Recognition of a DUF4240 domain-containing protein by a minibinder

The target, a DUF4240 domain-containing protein from Xanthocytophaga flavus: MTEPQFWQVVEEACQYTGNIPFQHTDLKASHLIDTLSNFNKEDIIDFERILQIKVIEARQHYNVSALYEIIDGPGISDDCYLYFLYALIAQGQKIVDTALYHPDTLAPVLEPTSDIDAECFMYIADEAFEKRFGTSAPEEEYPRNQVEDMELPVSSKRIGQQWEYDDLPVRFPTLWQKFKRD

The starting binder, 67 residues long: MKTAYSLYWALRRELRELFGPDVDRLALVRAVRAAARRLNGGRRRYDDEEFARILREIRRELRELKR

Folding the sequences together gives this model.
Amino acid sequence: MTEPQFWQVVEEACQYTGNIPFQHTDLKASHLIDTLSNFNKEDIIDFERILQIKVIEARQHYNVSALYEIIDGPGISDDCYLYFLYALIAQGQKIVDTALYHPDTLAPVLEPTSDIDAECFMYIADEAFEKRFGTSAPEEEYPRNQVEDMELPVSSKRIGQQWEYDDLPVRFPTLWQKFKRD
Amino acid sequence: MKTAYSLYWALRRELRELFGPDVDRLALVRAVRAAARRLNGGRRRYDDEEFARILREIRRELRELKR
Repeated sequence: MTEPQFWQVVEEACQYTGNIPFQHTDLKASHLIDTLSNFNKEDIIDFERILQIKVIEARQHYNVSALYEIIDGPGISDDCYLYFLYALIAQGQKIVDTALYHPDTLAPVLEPTSDIDAECFMYIADEAFEKRFGTSAPEEEYPRNQVEDMELPVSSKRIGQQWEYDDLPVRFPTLWQKFKRD
Repeated sequence: MKTAYSLYWALRRELRELFGPDVDRLALVRAVRAAARRLNGGRRRYDDEEFARILREIRRELRELKR
């Protein structure tokens, strides 16, 4: 599986759920599991590998942590932030790129009720693998375990402009006005 | 930290054995989330001890069901 094919299957799940950003996360996951369960083992493992790489890339950008601080902060926990990163990837390449470089323009598609917790995406490849090959496969063959044994880029390198909390209203005024804490 | 989806993942095989292989995945996920919410005062995240306790309590309830 290539990176363009990864985005194609993610974006097909978005289309299946009506192209409504940050909604229907569990239904998107179910569609992806069904789609991937028709793929060979290497492609399912590649989906997991590319997914983890995309999460790492999004985590490098200061804009993404700024976005999350505004919509769900203060007091970002590492686990809730991780689930948000999966939620971004689940929306497809265009929304991810917007979050990386122009996050304030996401304000029209984000609401206080938006579905920003996509923990289920962490298990998509494993669920698809299990659906295709059954439950008798050794645990070490599961996509998450295969990818865990790989040397993925685990970088602390940050990209973009660092921010302090007081910078956010000026740098991201549309998001701040919509999500400001009363 | 663990969540209700971590509980679903741990229980997925037991749930399908009990309710059949054709049971709706979303129905199982929602049922586990509801049970976890009931058993943990609405908290979304669990440390290892809380996770183990909640998982044992759900397993006990599943054993009491007849199919």

The site is largely helical and rich in acidic residues. From the binder's first helix, Tyr5 and Trp9 lie against target Tyr123, while Arg12 and Arg13 pair with target Glu130. The second helix meets the target around Asp26, Ser30 and Ile33, and the following loop reaches target Cys80 and Asp117. All structures here are computed models, and all outcomes are predictions drawn from them, not measurements.

The first variant combines T3S, Y5R and W9F, and predicted affinity falls. In the starting design, binder Thr3 hydrogen-bonds to target Glu119, and both aromatic residues contact target Tyr123 and Glu127. The variant cannot be placed reliably, so lost aromatic surface is only a possible cause.

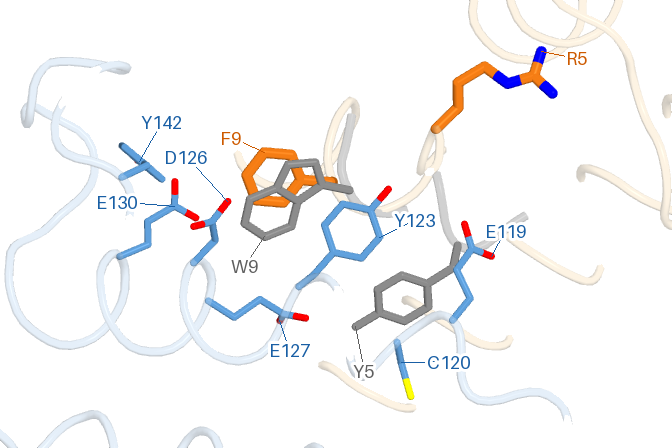
Y5R and W9F are overlaid on the earlier pose near target Tyr123 and Glu127, with old side chains gray, new ones orange and target residues blue. In every panel, a dashed line is a polar contact in that particular model; the discussion ignores those that don't recur across predictions.

R13Q, R25H and L26M together come out behind the starting design in the prediction. They remove arginines that pair with target Glu130 and Glu127, and the leucine resting against target Asp26 and Leu27. No dependable binding mode emerges, and the three effects cannot be separated.

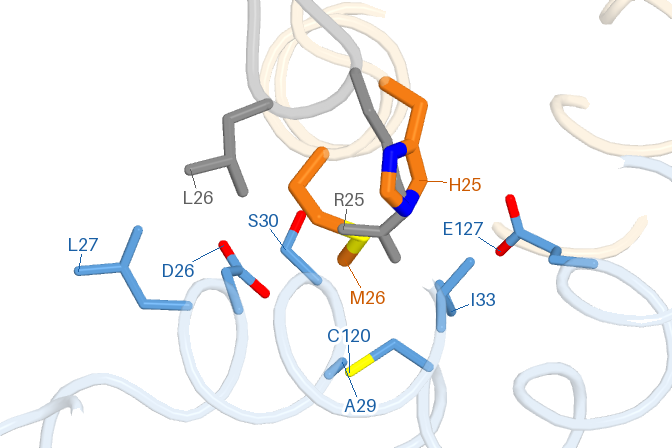
R25H and L26M are shown near target Asp26, Leu27, Ser30 and Glu127.

The combination K2R, V29L and G42P is computed to be favorable. On the binder's second helix, Leu29 rests against target Asp26, which the shorter valine only grazes. In the binder's loops, Arg2 brushes target Tyr83 and Glu119, while position 42 makes no lasting contact before or after. Leucine's reach may help, as may a loop stiffened by proline. This variant becomes the current lead.

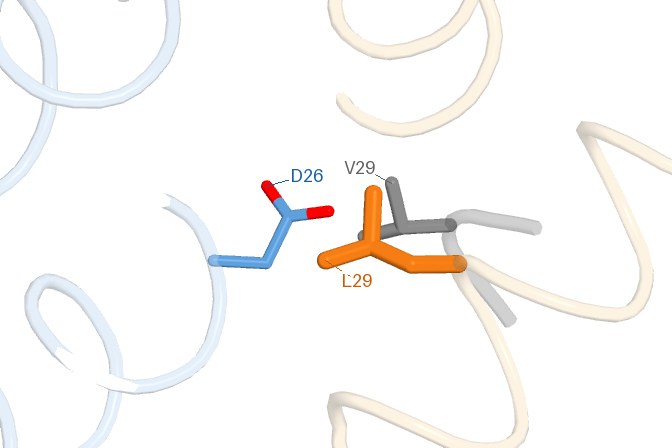
V29L is shown beside target Asp26.

R25M leaves predicted affinity about level. Binder Arg25 hydrogen-bonds to target Ser30 and the Asp26 backbone and forms a salt bridge with Glu127. Methionine gives these up but lies against target Ala29, Ser30, Ile33 and Glu127, and binder Tyr8 gains packing against that glutamate. Packing apparently offsets the lost polar bonds, but the change is not kept.

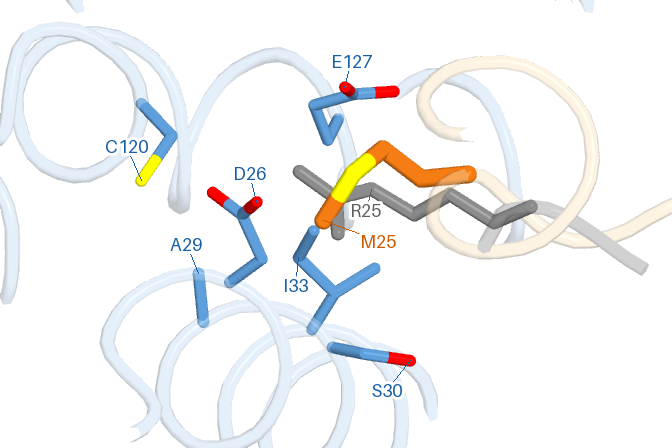
R25M is shown among target Ala29, Ser30, Ile33 and Glu127.

With W9N alone, predicted affinity falls sharply. The binder's tryptophan covers target Tyr123, Asp126 and Glu127, and without it the model finds no convincing placement. A small polar amide probably cannot replace the broad face of an indole ring.

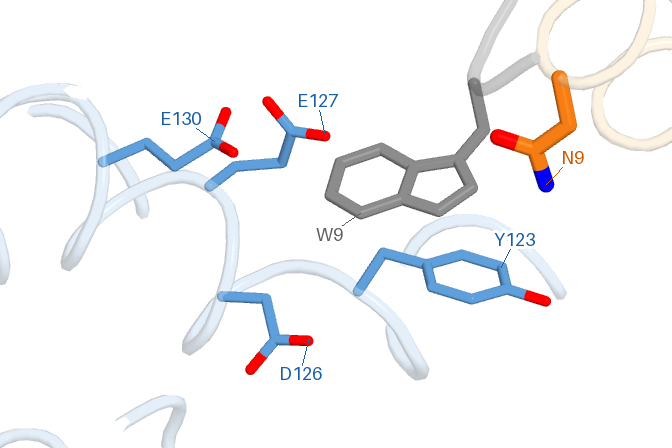
W9N is shown with target Tyr123, Asp126 and Glu127.

A variant carrying Y8H, R16K and R45Y is computed to be strongly unfavorable. In the current lead, Tyr8 hydrogen-bonds to target Glu127, Arg45 touches target Cys80 and pairs with Asp117, and binder Arg16 has no stable partner. Losing those polar bonds may matter, but the new complex is too uncertain to say.

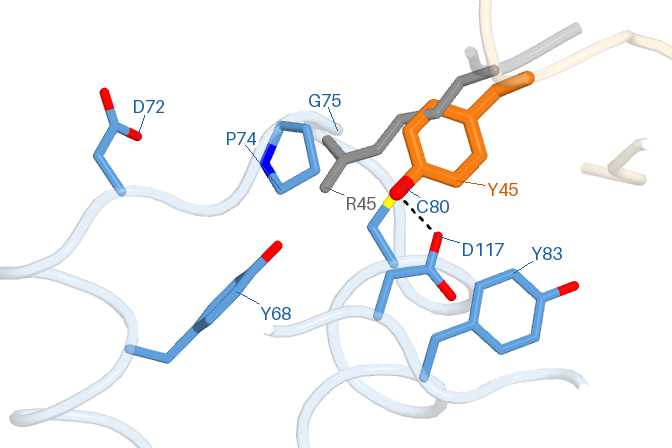
R45Y is shown near target Cys80, Tyr83 and Asp117.

R25I comes out far behind in the prediction. The arginine's contacts with target Ser30, Ile33 and Glu127 give way to no well-defined arrangement. Since methionine is tolerated, lost charge alone is an unlikely explanation. Isoleucine is shorter and branches next to the backbone, which may fit this helical position poorly.

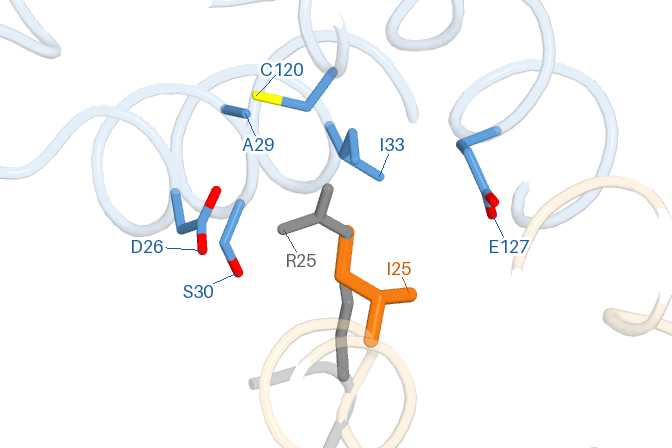
R25I is shown with target Ser30, Ile33 and Glu127.

When Y5V accompanies R13S, predicted affinity falls steeply. The binder's first helix loses a ring lying on target Glu119, Cys120 and Tyr123, and an arginine bridging target Glu130 and Glu139. Both replacements may be too short, although the variant has no trustworthy placement to confirm it.

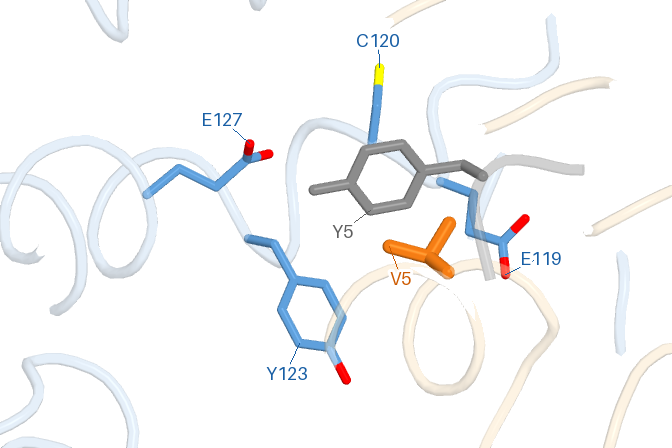
Y5V is shown near target Glu119, Cys120, Tyr123 and Glu127.

With R12N, R33Y and R44Y, predicted affinity falls. Binder Asn12 and Tyr33 still reach target Glu130 and Asp26, respectively, but hydrogen bonds replace the salt bridges. Binder Tyr44 loses the arginine's faint contact with target Asp117. Removing positive charge plausibly weakens attraction to this acidic surface.

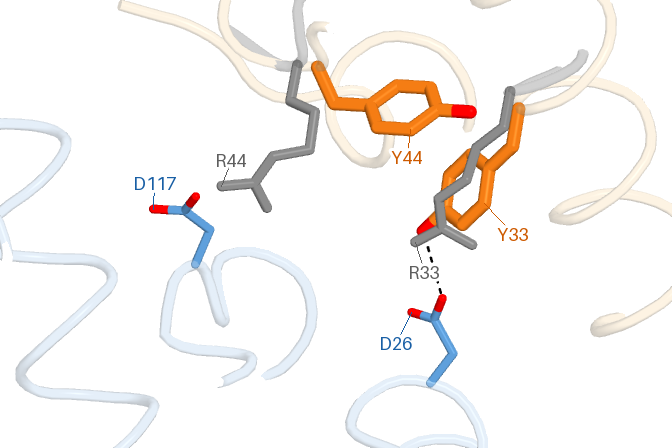
R33Y and R44Y are shown with target Asp26 and Asp117.

Y5H, S6A and R45E are jointly computed to be unfavorable. Binder His5 keeps the hydrogen bond to target Glu127 but no longer lies against Glu119, and binder Ala6 gives up serine's bond to Glu119. At position 45, glutamate loses the salt bridge to target Asp117 and sits near target Asp79, where repulsion is likely. Binder Met1 and Leu29 also lose contacts.

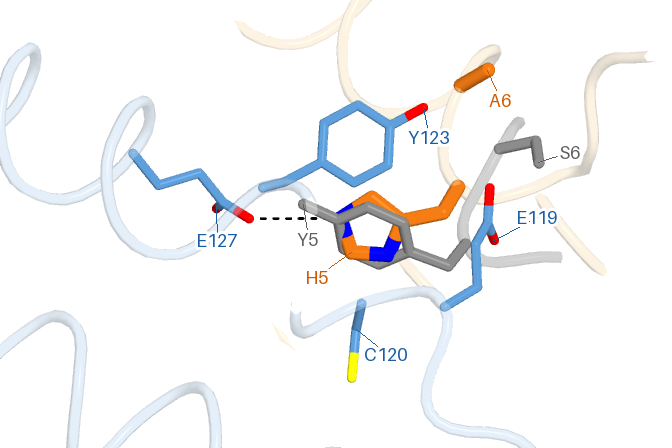
Y5H and S6A are shown near target Glu119, Tyr123 and Glu127.

The pair R25Q and R45M comes out behind in the prediction. Binder Gln25 retains only the hydrogen bond to target Ser30, while binder Met45 rests against target Cys80 and Tyr83. The salt bridges to target Glu127 and Asp117 both disappear, and the new packing seems too little to compensate.

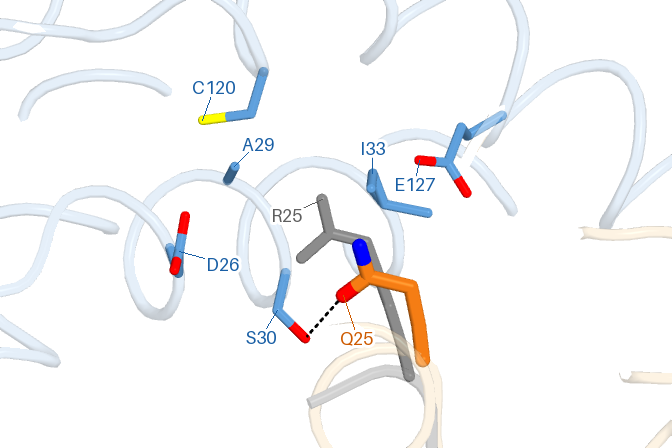
R25Q is shown with target Ser30, Ile33 and Glu127.

With L26N and R45W, predicted affinity rises. Where leucine offers only packing, binder Asn26 hydrogen-bonds to target Ser30 and the Asp26 backbone. In the binder's loop, Trp45 lies against target Cys80 and Tyr83 and replaces arginine's salt bridge to Asp117 with a hydrogen bond. Either change could outweigh the contacts lost by binder Arg25 and Leu29, and both enter the current lead.

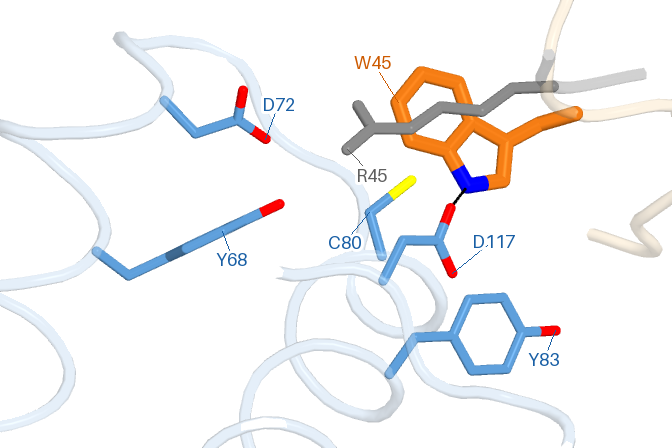
R45W is shown among target Cys80, Tyr83 and Asp117.

R13F, R16P and L29M together are computed to be highly unfavorable, with no reliable complex. Phenylalanine cannot reproduce binder Arg13's bonds to target Glu130, Glu139 and Tyr142. Binder Arg16 and Leu29 only skim the target, but proline may distort the first helix.

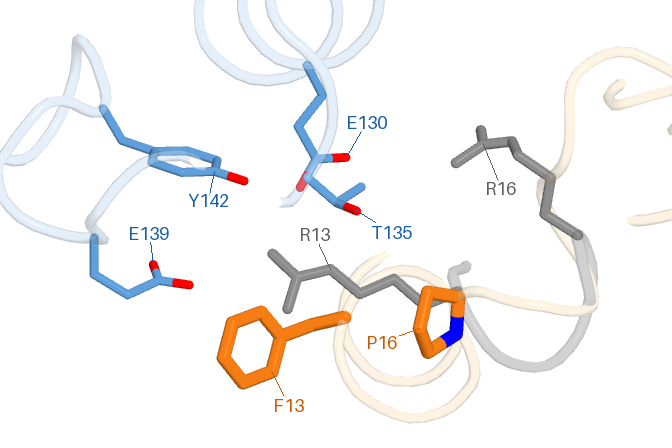
R13F and R16P are overlaid on the earlier pose near target Glu130, Glu139 and Tyr142.

S6A alone comes out far ahead in the prediction and joins the current lead. Alanine loses serine's hydrogen bond to target Glu119, but binder Arg2 now forms a salt bridge with that glutamate. Binder Leu29 and Trp45 also gain packing against target Asp26 and Asp117, respectively. Alanine may stabilize the first helix and free the glutamate for a charged partner. The accompanying Y5H and R45E may have masked this benefit earlier.

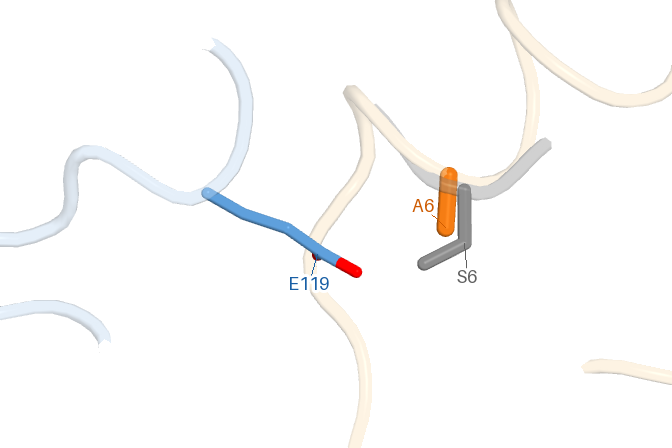
S6A is shown beside target Glu119.

For M1I, Y5L and L29G combined, predicted affinity falls sharply, and the binding mode is unresolved. Binder Met1 bonds to target Asp79 and Tyr83 through its backbone, as isoleucine could in principle. Likelier causes are the loss of the tyrosine's ring and hydroxyl, and a flexible glycine replacing the leucine against target Asp26.

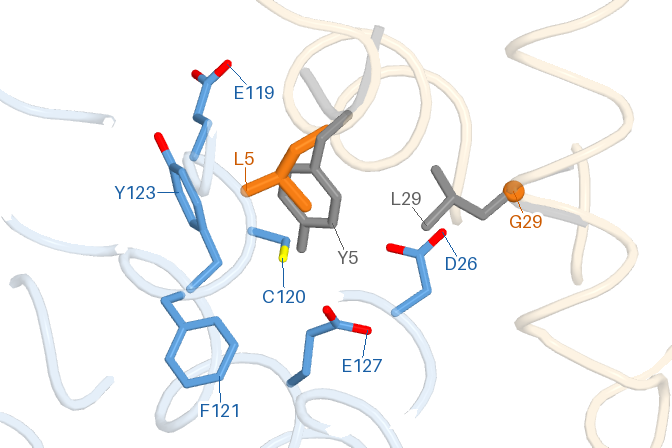
Y5L and L29G are overlaid on the earlier pose near target Asp26, Tyr123 and Glu127.

M1Y with R25Y is computed to be unfavorable. Binder Tyr1 keeps the backbone bonds and adds contact with target Ile76 and Ser77. Binder Tyr25 lies against target Ser30, Ile33 and Glu127 without arginine's salt bridge, and binder Asn26 loses its hold on target Asp26. The bulky ring may disturb its neighbor.

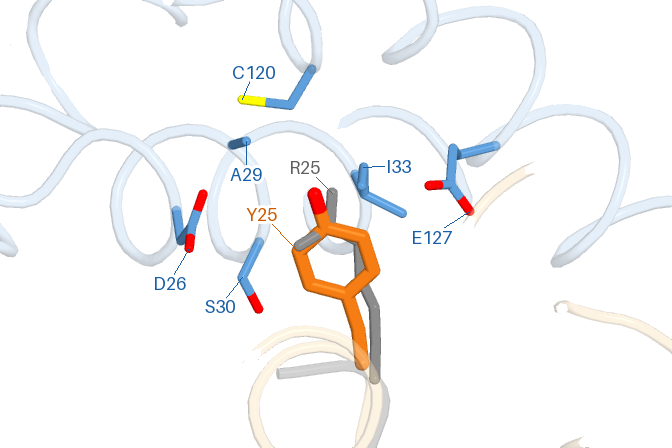
R25Y is shown with target Asp26, Ser30, Ile33 and Glu127.

The variant with R2A, R25Q and R33G comes out far behind in the prediction. It removes the arginines paired with target Glu119, Glu127 and Asp26. Lost charge complementarity is a reasonable inference, though no credible placement remains to inspect.

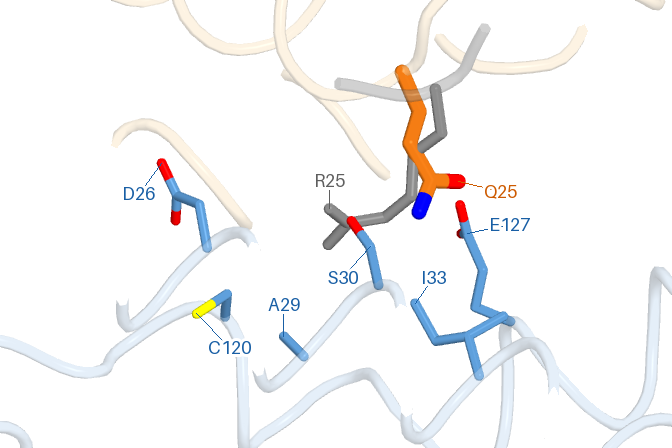
R25Q is shown near target Asp26, Ser30 and Glu127.

The best design carries K2R, S6A, L26N, V29L, G42P and R45W. It comes out far ahead of the starting binder in the prediction, with a confidently modeled interface.

Its sequence: MRTAYALYWALRRELRELFGPDVDRNALLRAVRAAARRLNGPRRWYDDEEFARILREIRRELRELKR

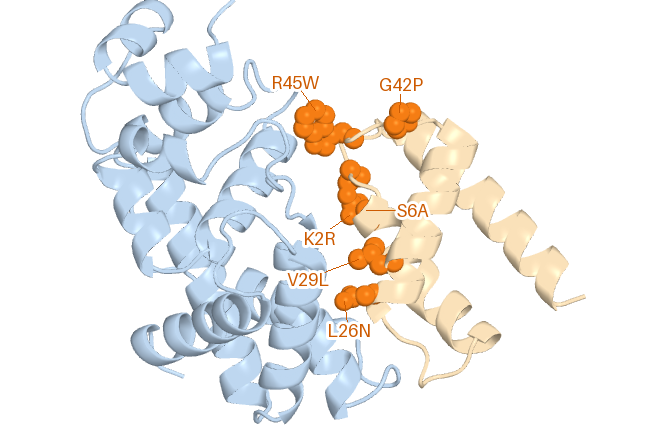
The final complex is shown with the target pale blue, the binder pale orange and side chains that differ from the start as orange spheres.

The predictions favor a binder with aromatic residues at the center of the interface and positive charge around them. Binder Tyr5 and Trp9 cover the surface around target Tyr123, with the clearest evidence for the tryptophan. Arginines at binder positions 2, 12, 13, 25, 33 and 44 meet the target's carboxylates. Position 25 also accepts the long, flexible methionine, and position 6 does much better with alanine than serine. Binder Asn26, Leu29 and Trp45 supply hydrogen bonds or packing, though each is supported only in combination with other changes.

The predictions argue against a small polar residue at binder position 9 and isoleucine at 25. Less directly, they discourage replacing Tyr5, stripping several arginines, putting an acid at 45, or introducing proline or glycine into the contacting helices.